# Antibody Fv variants against a plant leucine-rich repeat protein

The target is the leucine-rich repeat-containing N-terminal plant-type domain-containing protein from Pentapetalae.

Target sequence: MNIRTEISVLVCCLVFSCLSTSGSPSNGVGSEVIALMGIKSFLVDPNGVLENWDEASPDPCSWSMVTCSADGQVIGLGAPSQGLSGVIAPSIGNLTNIQTVLLQDNNISGNIPSEIGKLSKLQNLDLSNNNFCGQIPTTFSHLKNLEFLRLTGNNLSGEIPASLANLTDLHLM

Starting Fv, numbered sequentially along each chain: VH: QITLKESGPTLVKPTQTLTLTCTVSGFDLTDYAVNWIRQPPGKALEWLGVIFYFVMPLYNAAFMSRLTITKDNSKNQVVLTMNNMDPVDTATYYCARSNSKHRPTYFDYWGQGTLVTVSS VL: DIQMTQSPSSLSASVGDRVTITCKASQDIYDELAWYQQKPGKAPKLLIYDASSRFTGVPDRFSGSGYGTDFTFTISSLQPEDIATYFCQQYYRSPLTFGQGTKLEIK

Backbone model:
Amino acid sequence: MNIRTEISVLVCCLVFSCLSTSGSPSNGVGSEVIALMGIKSFLVDPNGVLENWDEASPDPCSWSMVTCSADGQVIGLGAPSQGLSGVIAPSIGNLTNIQTVLLQDNNISGNIPSEIGKLSKLQNLDLSNNNFCGQIPTTFSHLKNLEFLRLTGNNLSGEIPASLANLTDLHLM
Amino acid sequence: QITLKESGPTLVKPTQTLTLTCTVSGFDLTDYAVNWIRQPPGKALEWLGVIFYFVMPLYNAAFMSRLTITKDNSKNQVVLTMNNMDPVDTATYYCARSNSKHRPTYFDYWGQGTLVTVSS
Amino acid sequence: DIQMTQSPSSLSASVGDRVTITCKASQDIYDELAWYQQKPGKAPKLLIYDASSRFTGVPDRFSGSGYGTDFTFTISSLQPEDIATYFCQQYYRSPLTFGQGTKLEIK
């Protein structure tokens, strides 16, 4: 492993570690708004696809790239191929009703947040073709409803947890 | 037993909005993703987009600014809306089922297609 | 976008011949490739998925192989009803893309 490769891996992981020390808020009123605004703040959005995500208009079901259930719960986040970079905020773990996260084909970096493992309703996760680094979080073994996981085309390292491979139909790098 | 059928206008003027409806039978829209694909005369097929088992669509970036895909599970219908039609949009439009509810995959069942001609 | 390039663009063969069509992806798509048959004025029909798996009801004279970027579709013994255009499609990455097709004719 050359010095350039080691420096790149270290910088990616250090950025994620600094961001992950933020505290988790409680599940009070507007917790989905707070979680989504956290996600927006950690992403770099040169094309303005998250521009209408705004606490002053606190109806996330009207926000671009956000999908809600009939009763107004956030169940999906979909922004593939939007030129996004930055990192995924730990606050994604507070979107407790989310079933689908599609962020493939962007330039997102850092570690995959272990907080994704809190999303007990998650069925579909596609993070492929980004710049994620580090290991697949061991908390992914808690995703008992996961039916599709795609992580190909990243800079991930380490082994796939055996319990995860038994739970999903994986497309691996 | 699995069927998909496209319906809507066959002639559209430039700048108008096209609306096509795909009516499905023999499967539930909650179990499978449904795609829209078009084929200009004598040319390759072009994937337009997909709508998943829940109501989230994904679009081909080339059409994204003009394209809306919606569905009504109770009516077994998927609706394509395409704004600002141009003569180059003349094509046969198909709806087709992916064998997955979570992502667009290969298309195991296709509608018969409907030719849409865009001319003044 | 992943470009799919088919070869040849057209092909003439006799009944009973072995027919081979190739498809090349501009980047690795693993085994996420399908083959379709389209007769004039008709919708495409799925023949092969995951590069080599035959779809339900497809005769065993149709087969596919390949992985990565280079894929092959074969008809082991051409039948008169096999006159059609054949094309590949990748589904590894959005947007889904198709080959330009190979027109197959009987001599």

All structures and outcomes here are computed rather than measured, and real binding may differ.

Design 1. The way I see it, heavy Lys101 to Asn with light Arg93 to His is a large predicted loss for binding. In the starting Fv, our initial baseline, heavy Lys101 forms a salt bridge with target Glu147, while light Arg93 forms one with target Asp105 and rests against target Asn129. The mutant cannot be placed reliably on the target, so its contacts are unknown. Removing both charge pairs is a plausible cause, though their effects cannot be separated. The baseline stays.

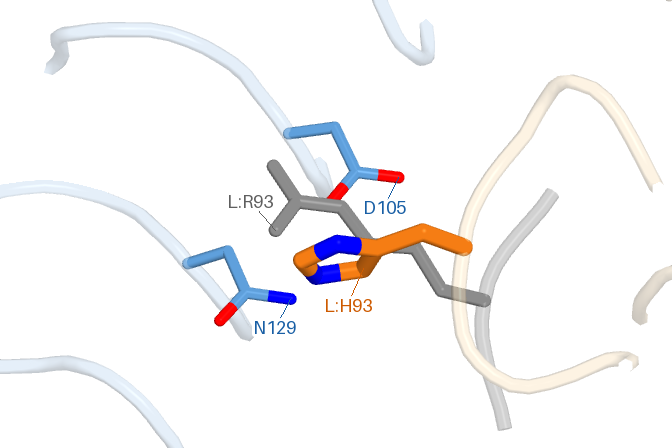
Light Arg93 to His near target Asp105 and Asn129, with the old side chain in gray, the new one in orange and target residues in blue. Only one of the repeated predictions is pictured each time, with dashes for its possible hydrogen bonds; only those that persist from model to model count as bonds in the text.

Design 2. Should heavy Phe54 to Asn be made, recognition of the target is expected to improve greatly. In CDR-H2, the phenyl ring lies against target Thr67 and Thr100. Asn instead hydrogen bonds to target Gln99 and Thr100 and touches Ile75, suggesting that a small amide suits these polar neighbors better. Among other shifts, heavy Met56 trades target Gly78 for Thr67, and heavy Met64 reaches target Met65. This becomes the baseline.

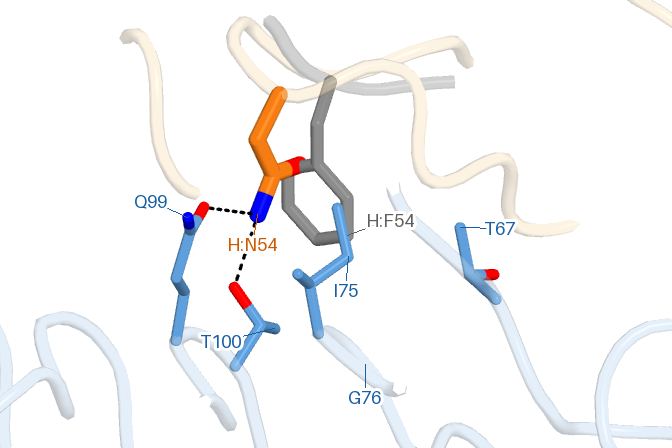
Heavy Phe54 to Asn, with target Thr67, Ile75, Gln99 and Thr100.

Design 3. Summary for heavy Val55 to Gly with heavy His102 to Phe: a predicted improvement. Phe gives up the histidine's hydrogen bond to target Glu147 but keeps the backbone bond to target Asn124, and its packing extends from target Gln123 and Asn124 to Glu147 and Phe148. Heavy position 55 only grazes the target before and after, while heavy Met56 regains target Gly78. Broader packing may explain the gain, but neither mutation is tested alone. Both join the baseline.

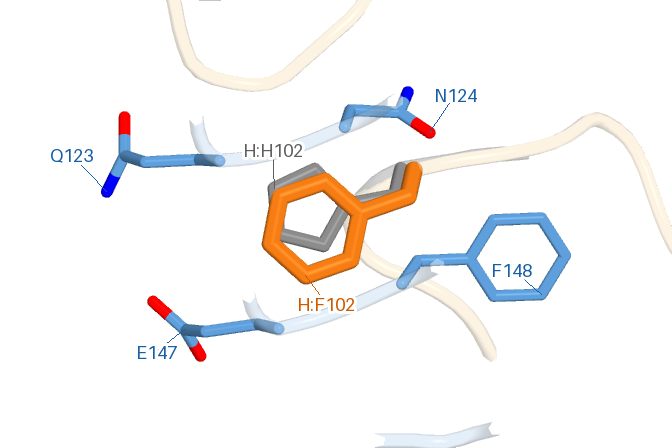
Heavy His102 to Phe, with target Gln123, Asn124, Glu147 and Phe148.

Design 4. Assuming the binder acquires heavy Arg103 to Phe and light Phe55 to Ala, the modelled complex is far less stable. Heavy Arg103 lies against target Phe148, despite the nearby positive charge of target Arg150. Phe removes that repulsion but loses the packing and only brushes target Arg150. Light position 55 has no consistent target contact in either form, so any effect there is probably indirect. Neither mutation is kept.

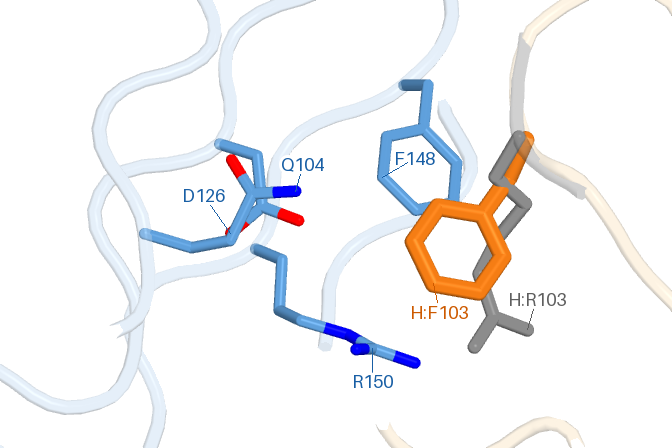
Heavy Arg103 to Phe, with target Gln104, Asp126, Phe148 and Arg150.

Design 5. The predicted effect of heavy Leu58 to His with heavy Arg103 to Met on binding, judged against the baseline, is a large reduction. Leu covers target Gly78, Pro80 and Leu102, whereas the more polar His reaches only Pro80 of that nonpolar patch. Met preserves the contact with target Phe148, but the salt bridge from heavy Lys101 to target Glu147 disappears. Either mutation could be responsible, and both are dropped.

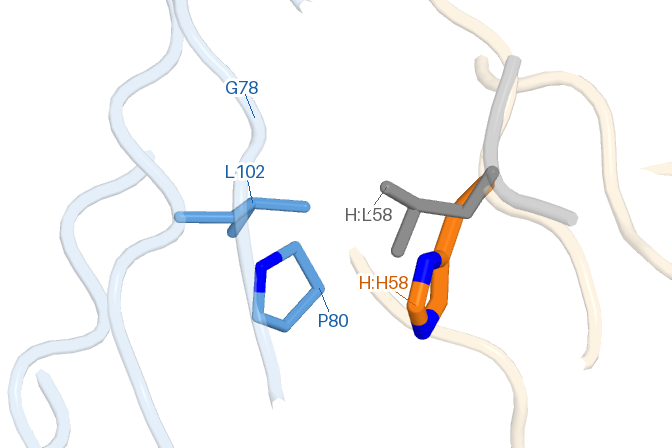
Heavy Leu58 to His, with target Gly78, Pro80 and Leu102.

Design 6. As I read the prediction, heavy Arg103 to Phe with light Glu32 to Leu is a loss for binding. This time Phe does lie against target Phe148, while Leu loses the glutamate's marginal contact with target Arg150. Other contacts rearrange: heavy Tyr53 gains a hydrogen bond to target Asn124, for example, and heavy Phe52 leaves target Leu102. These mixed changes give no clear explanation. The baseline is unchanged.

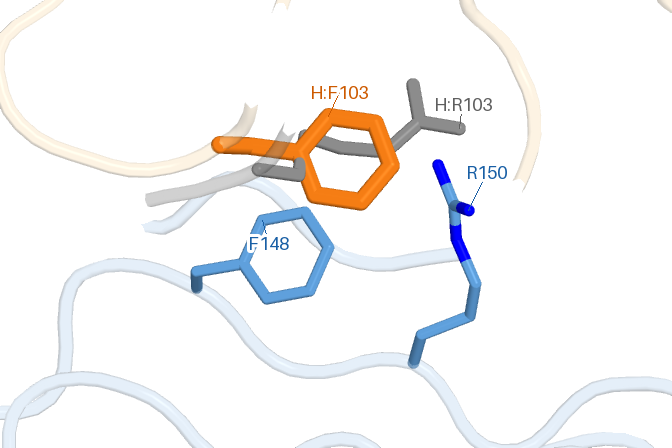
Heavy Arg103 to Phe, with target Phe148 and Arg150.

Design 7. Should heavy Asn54 to Asp be made, recognition is predicted to deteriorate. Asp keeps the hydrogen bond to target Thr100 but loses the one to Gln99 and the packing against Ile75. Heavy Lys101 also loses its salt bridge. The two side chains are similar in shape, so the likely problem is the added charge or the missing hydrogen bond donor. Asn stays.

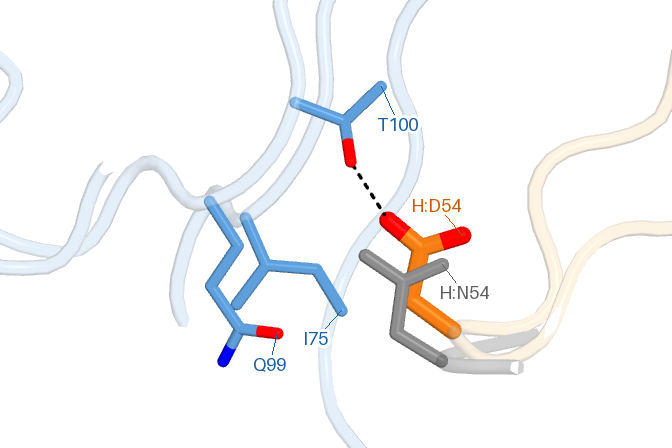
Heavy Asn54 to Asp, with target Ile75, Gln99 and Thr100.

Design 8. Summary for heavy Phe102 to Tyr: a neutral change in predicted binding. Tyr retains the contacts of Phe and adds a hydrogen bond to target Glu147, while heavy Lys101 loses its salt bridge to that same residue. One polar interaction may simply offset the other. The baseline keeps Phe.

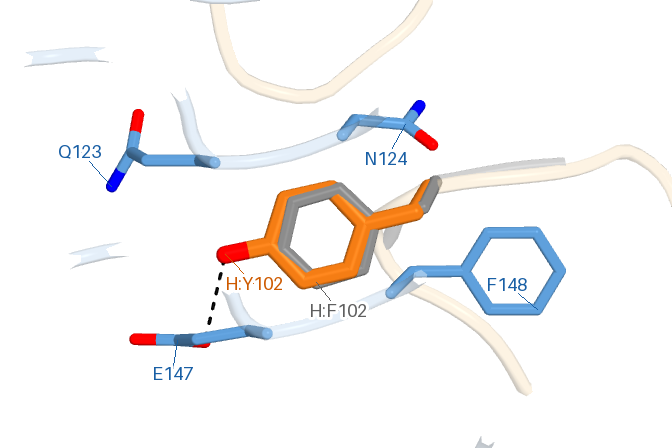
Heavy Phe102 to Tyr, with target Gln123, Asn124, Glu147 and Phe148.

Design 9. Assuming the binder acquires heavy Leu58 to Trp and light Ser94 to Leu, the complex is expected to be much less stable. Trp keeps target Pro80 but exchanges Gly78 and Leu102 for Met65 and Ala79, and heavy Met64 loses target Met65. On the light chain, the serine's backbone hydrogen bond to target Ser81 gives way to a faint contact with target Gln104. Either replacement may be too bulky for its site. Both are discarded.

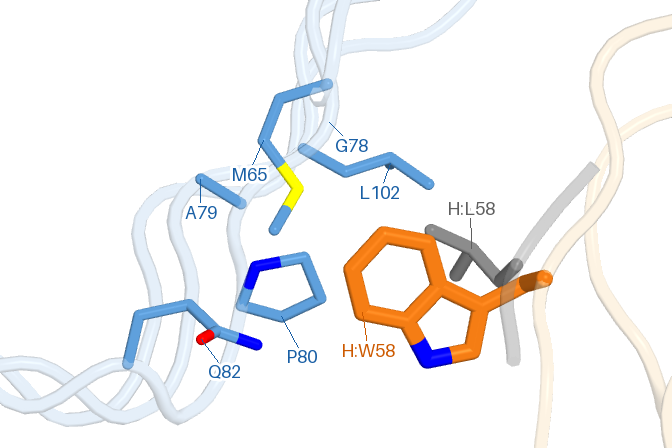
Heavy Leu58 to Trp, with target Met65, Gly78, Ala79, Pro80 and Leu102.

Design 10. The computed effect of heavy Phe52 to Leu with light Pro95 to Gln on binding, relative to the baseline, is an improvement. Phe sits against target Leu102, whereas the smaller Leu only skims target Leu102 and Asn124. Pro makes no lasting contact, but Gln meets target Ser81. Nearby, light Ser94 gains hydrogen bonds to target Ser81 and Asp105, and light Tyr92 settles against target Asn129. Removing proline may let CDR-L3 fit more closely, although the heavy mutation could also contribute. Both enter the baseline.

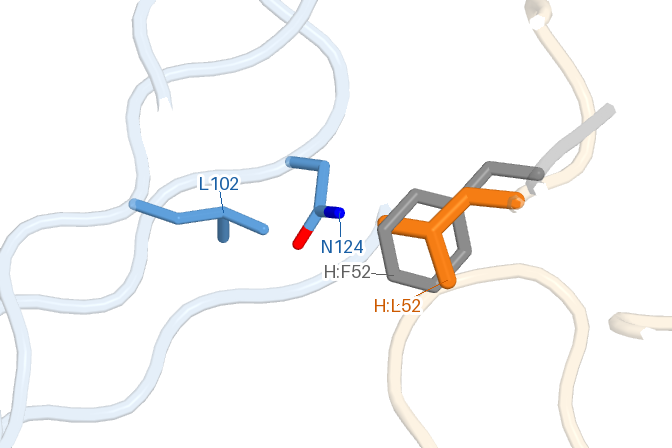
Heavy Phe52 to Leu, with target Leu102 and Asn124.

Design 11. The way I see it, heavy Arg103 to Tyr is a predicted loss for binding. Locally it looks attractive, since Tyr keeps target Phe148 and replaces the repulsion from target Arg150 with packing and a hydrogen bond. Heavy Lys101 loses its salt bridge, but design 8 tolerates that, so the contacts do not fully explain the result. Arg is retained.

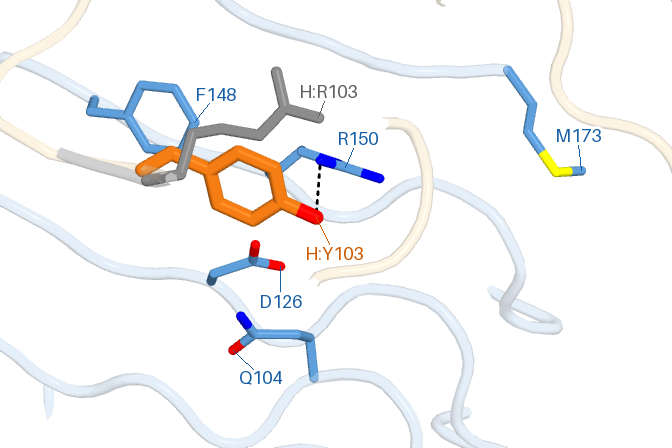
Heavy Arg103 to Tyr, with target Gln104, Asp126, Phe148, Arg150 and Met173.

Design 12. Should light Tyr92 to Asn be made, recognition is expected to continue essentially unaltered. Asn preserves the hydrogen bond to target Asn129 and the backbone bond to target Arg150, but not the ring's packing against them. Light Ser94 swaps a hydrogen bond from target Ser81 to Gln104, and heavy Phe102 loses target Gln123. The ring seems dispensable when the position's polar contacts survive. The baseline keeps Tyr.

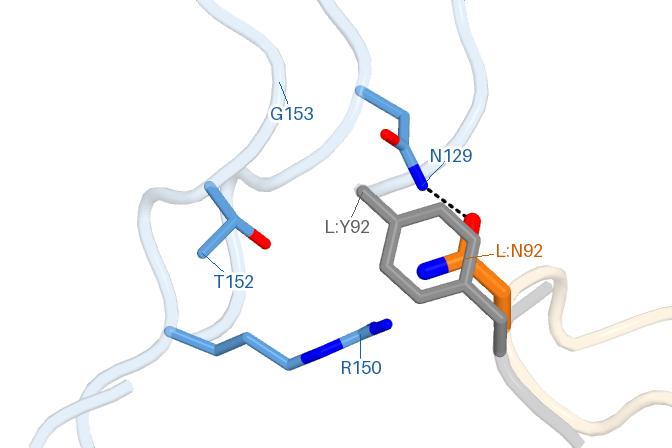
Light Tyr92 to Asn, with target Asn129, Arg150, Thr152 and Gly153.

Design 13. Summary for heavy Leu52 to His with light Glu32 to Gln: a predicted setback. Both positions touch the target only lightly. His stays near target Leu102 but leaves Asn124, and Gln stays near target Met173 but leaves Arg150. Light Ser94 also loses its hydrogen bond to target Ser81. Added polarity beside target Leu102 or lost attraction to target Arg150 could matter, but such faint contacts are weak evidence. The baseline stands.

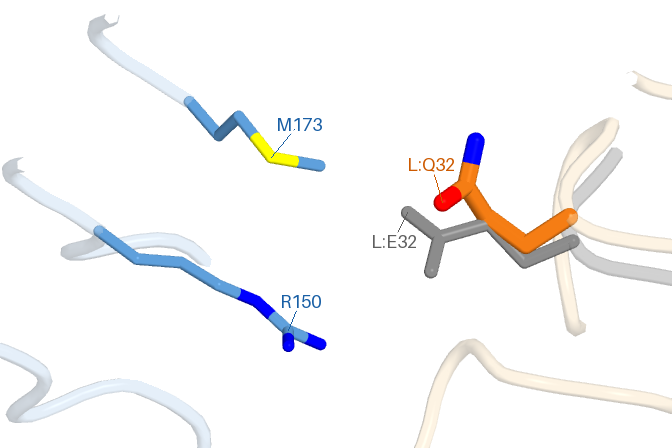
Light Glu32 to Gln, with target Arg150 and Met173.

Design 14. Assuming the binder acquires heavy Tyr53 to Thr and light Tyr92 to Phe, the modelled complex is less stable. Heavy Tyr53 hydrogen bonds to target Thr100 and Gln123, whereas the shorter Thr makes no persistent contact, and neighboring heavy Asn54 loses target Ile75 and Gln99. Light Phe92 keeps the contacts with target Arg150 but loses those with Asn129. Both sites give up hydrogen bonds, so either may account for the decline. Neither mutation is kept.

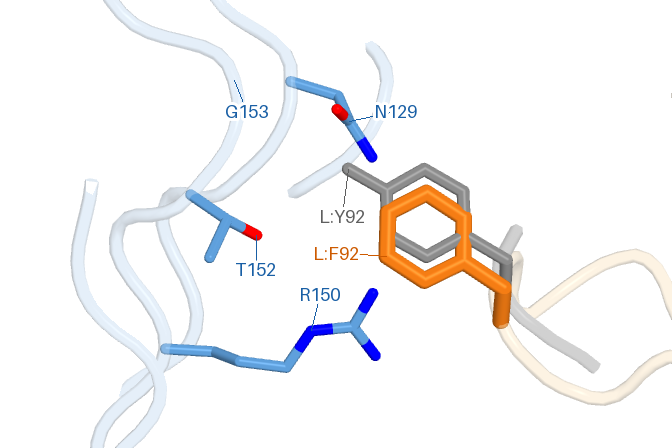
Light Tyr92 to Phe, with target Asn129, Arg150, Thr152 and Gly153.

The best overall is design 10, which has a confidently modelled interface and is predicted to bind far better than the start. It carries heavy Phe52 to Leu, Phe54 to Asn, Val55 to Gly and His102 to Phe, plus light Pro95 to Gln.

Final sequence: VH: QITLKESGPTLVKPTQTLTLTCTVSGFDLTDYAVNWIRQPPGKALEWLGVILYNGMPLYNAAFMSRLTITKDNSKNQVVLTMNNMDPVDTATYYCARSNSKFRPTYFDYWGQGTLVTVSS VL: DIQMTQSPSSLSASVGDRVTITCKASQDIYDELAWYQQKPGKAPKLLIYDASSRFTGVPDRFSGSGYGTDFTFTISSLQPEDIATYFCQQYYRSQLTFGQGTKLEIK

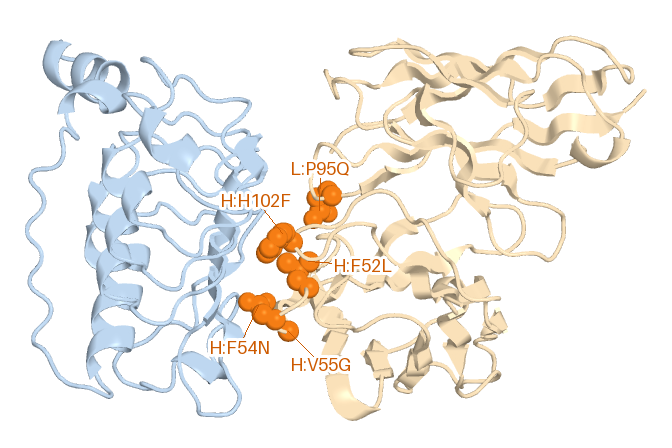
The whole final complex, with the target in pale blue, the binder in pale orange and side chains that differ from the start as orange spheres.

In CDR-H2, the predictions favor neutral hydrogen bonding side chains beside nonpolar ones of moderate size. Heavy Tyr53 and Asn54 engage target Gln99, Thr100 and Gln123, while heavy Met56 and Leu58 cover the surface around target Gly76 through Gly78, Pro80 and Leu102. Heavy Met64 adds framework packing against target Met65 and Gln82.

In CDR-H3, they favor heavy Lys101 opposite target Glu147, Phe or Tyr at heavy 102 across target Asn124 and Phe148, and heavy Arg103 against target Phe148. In CDR-L3, they favor light Arg93 opposite target Asp105 and a hydrogen bonding Tyr or Asn at light 92 for target Asn129, with polar light Ser94 and Gln95 beside target Ser81.

The clearest things to avoid, by these predictions, are Phe or Asp at heavy 54 and Tyr at heavy 103. Paired mutations also argue, less directly, against Phe or Met at heavy 103, His or Trp at heavy 58, shortening heavy Tyr53, and removing both salt bridges together.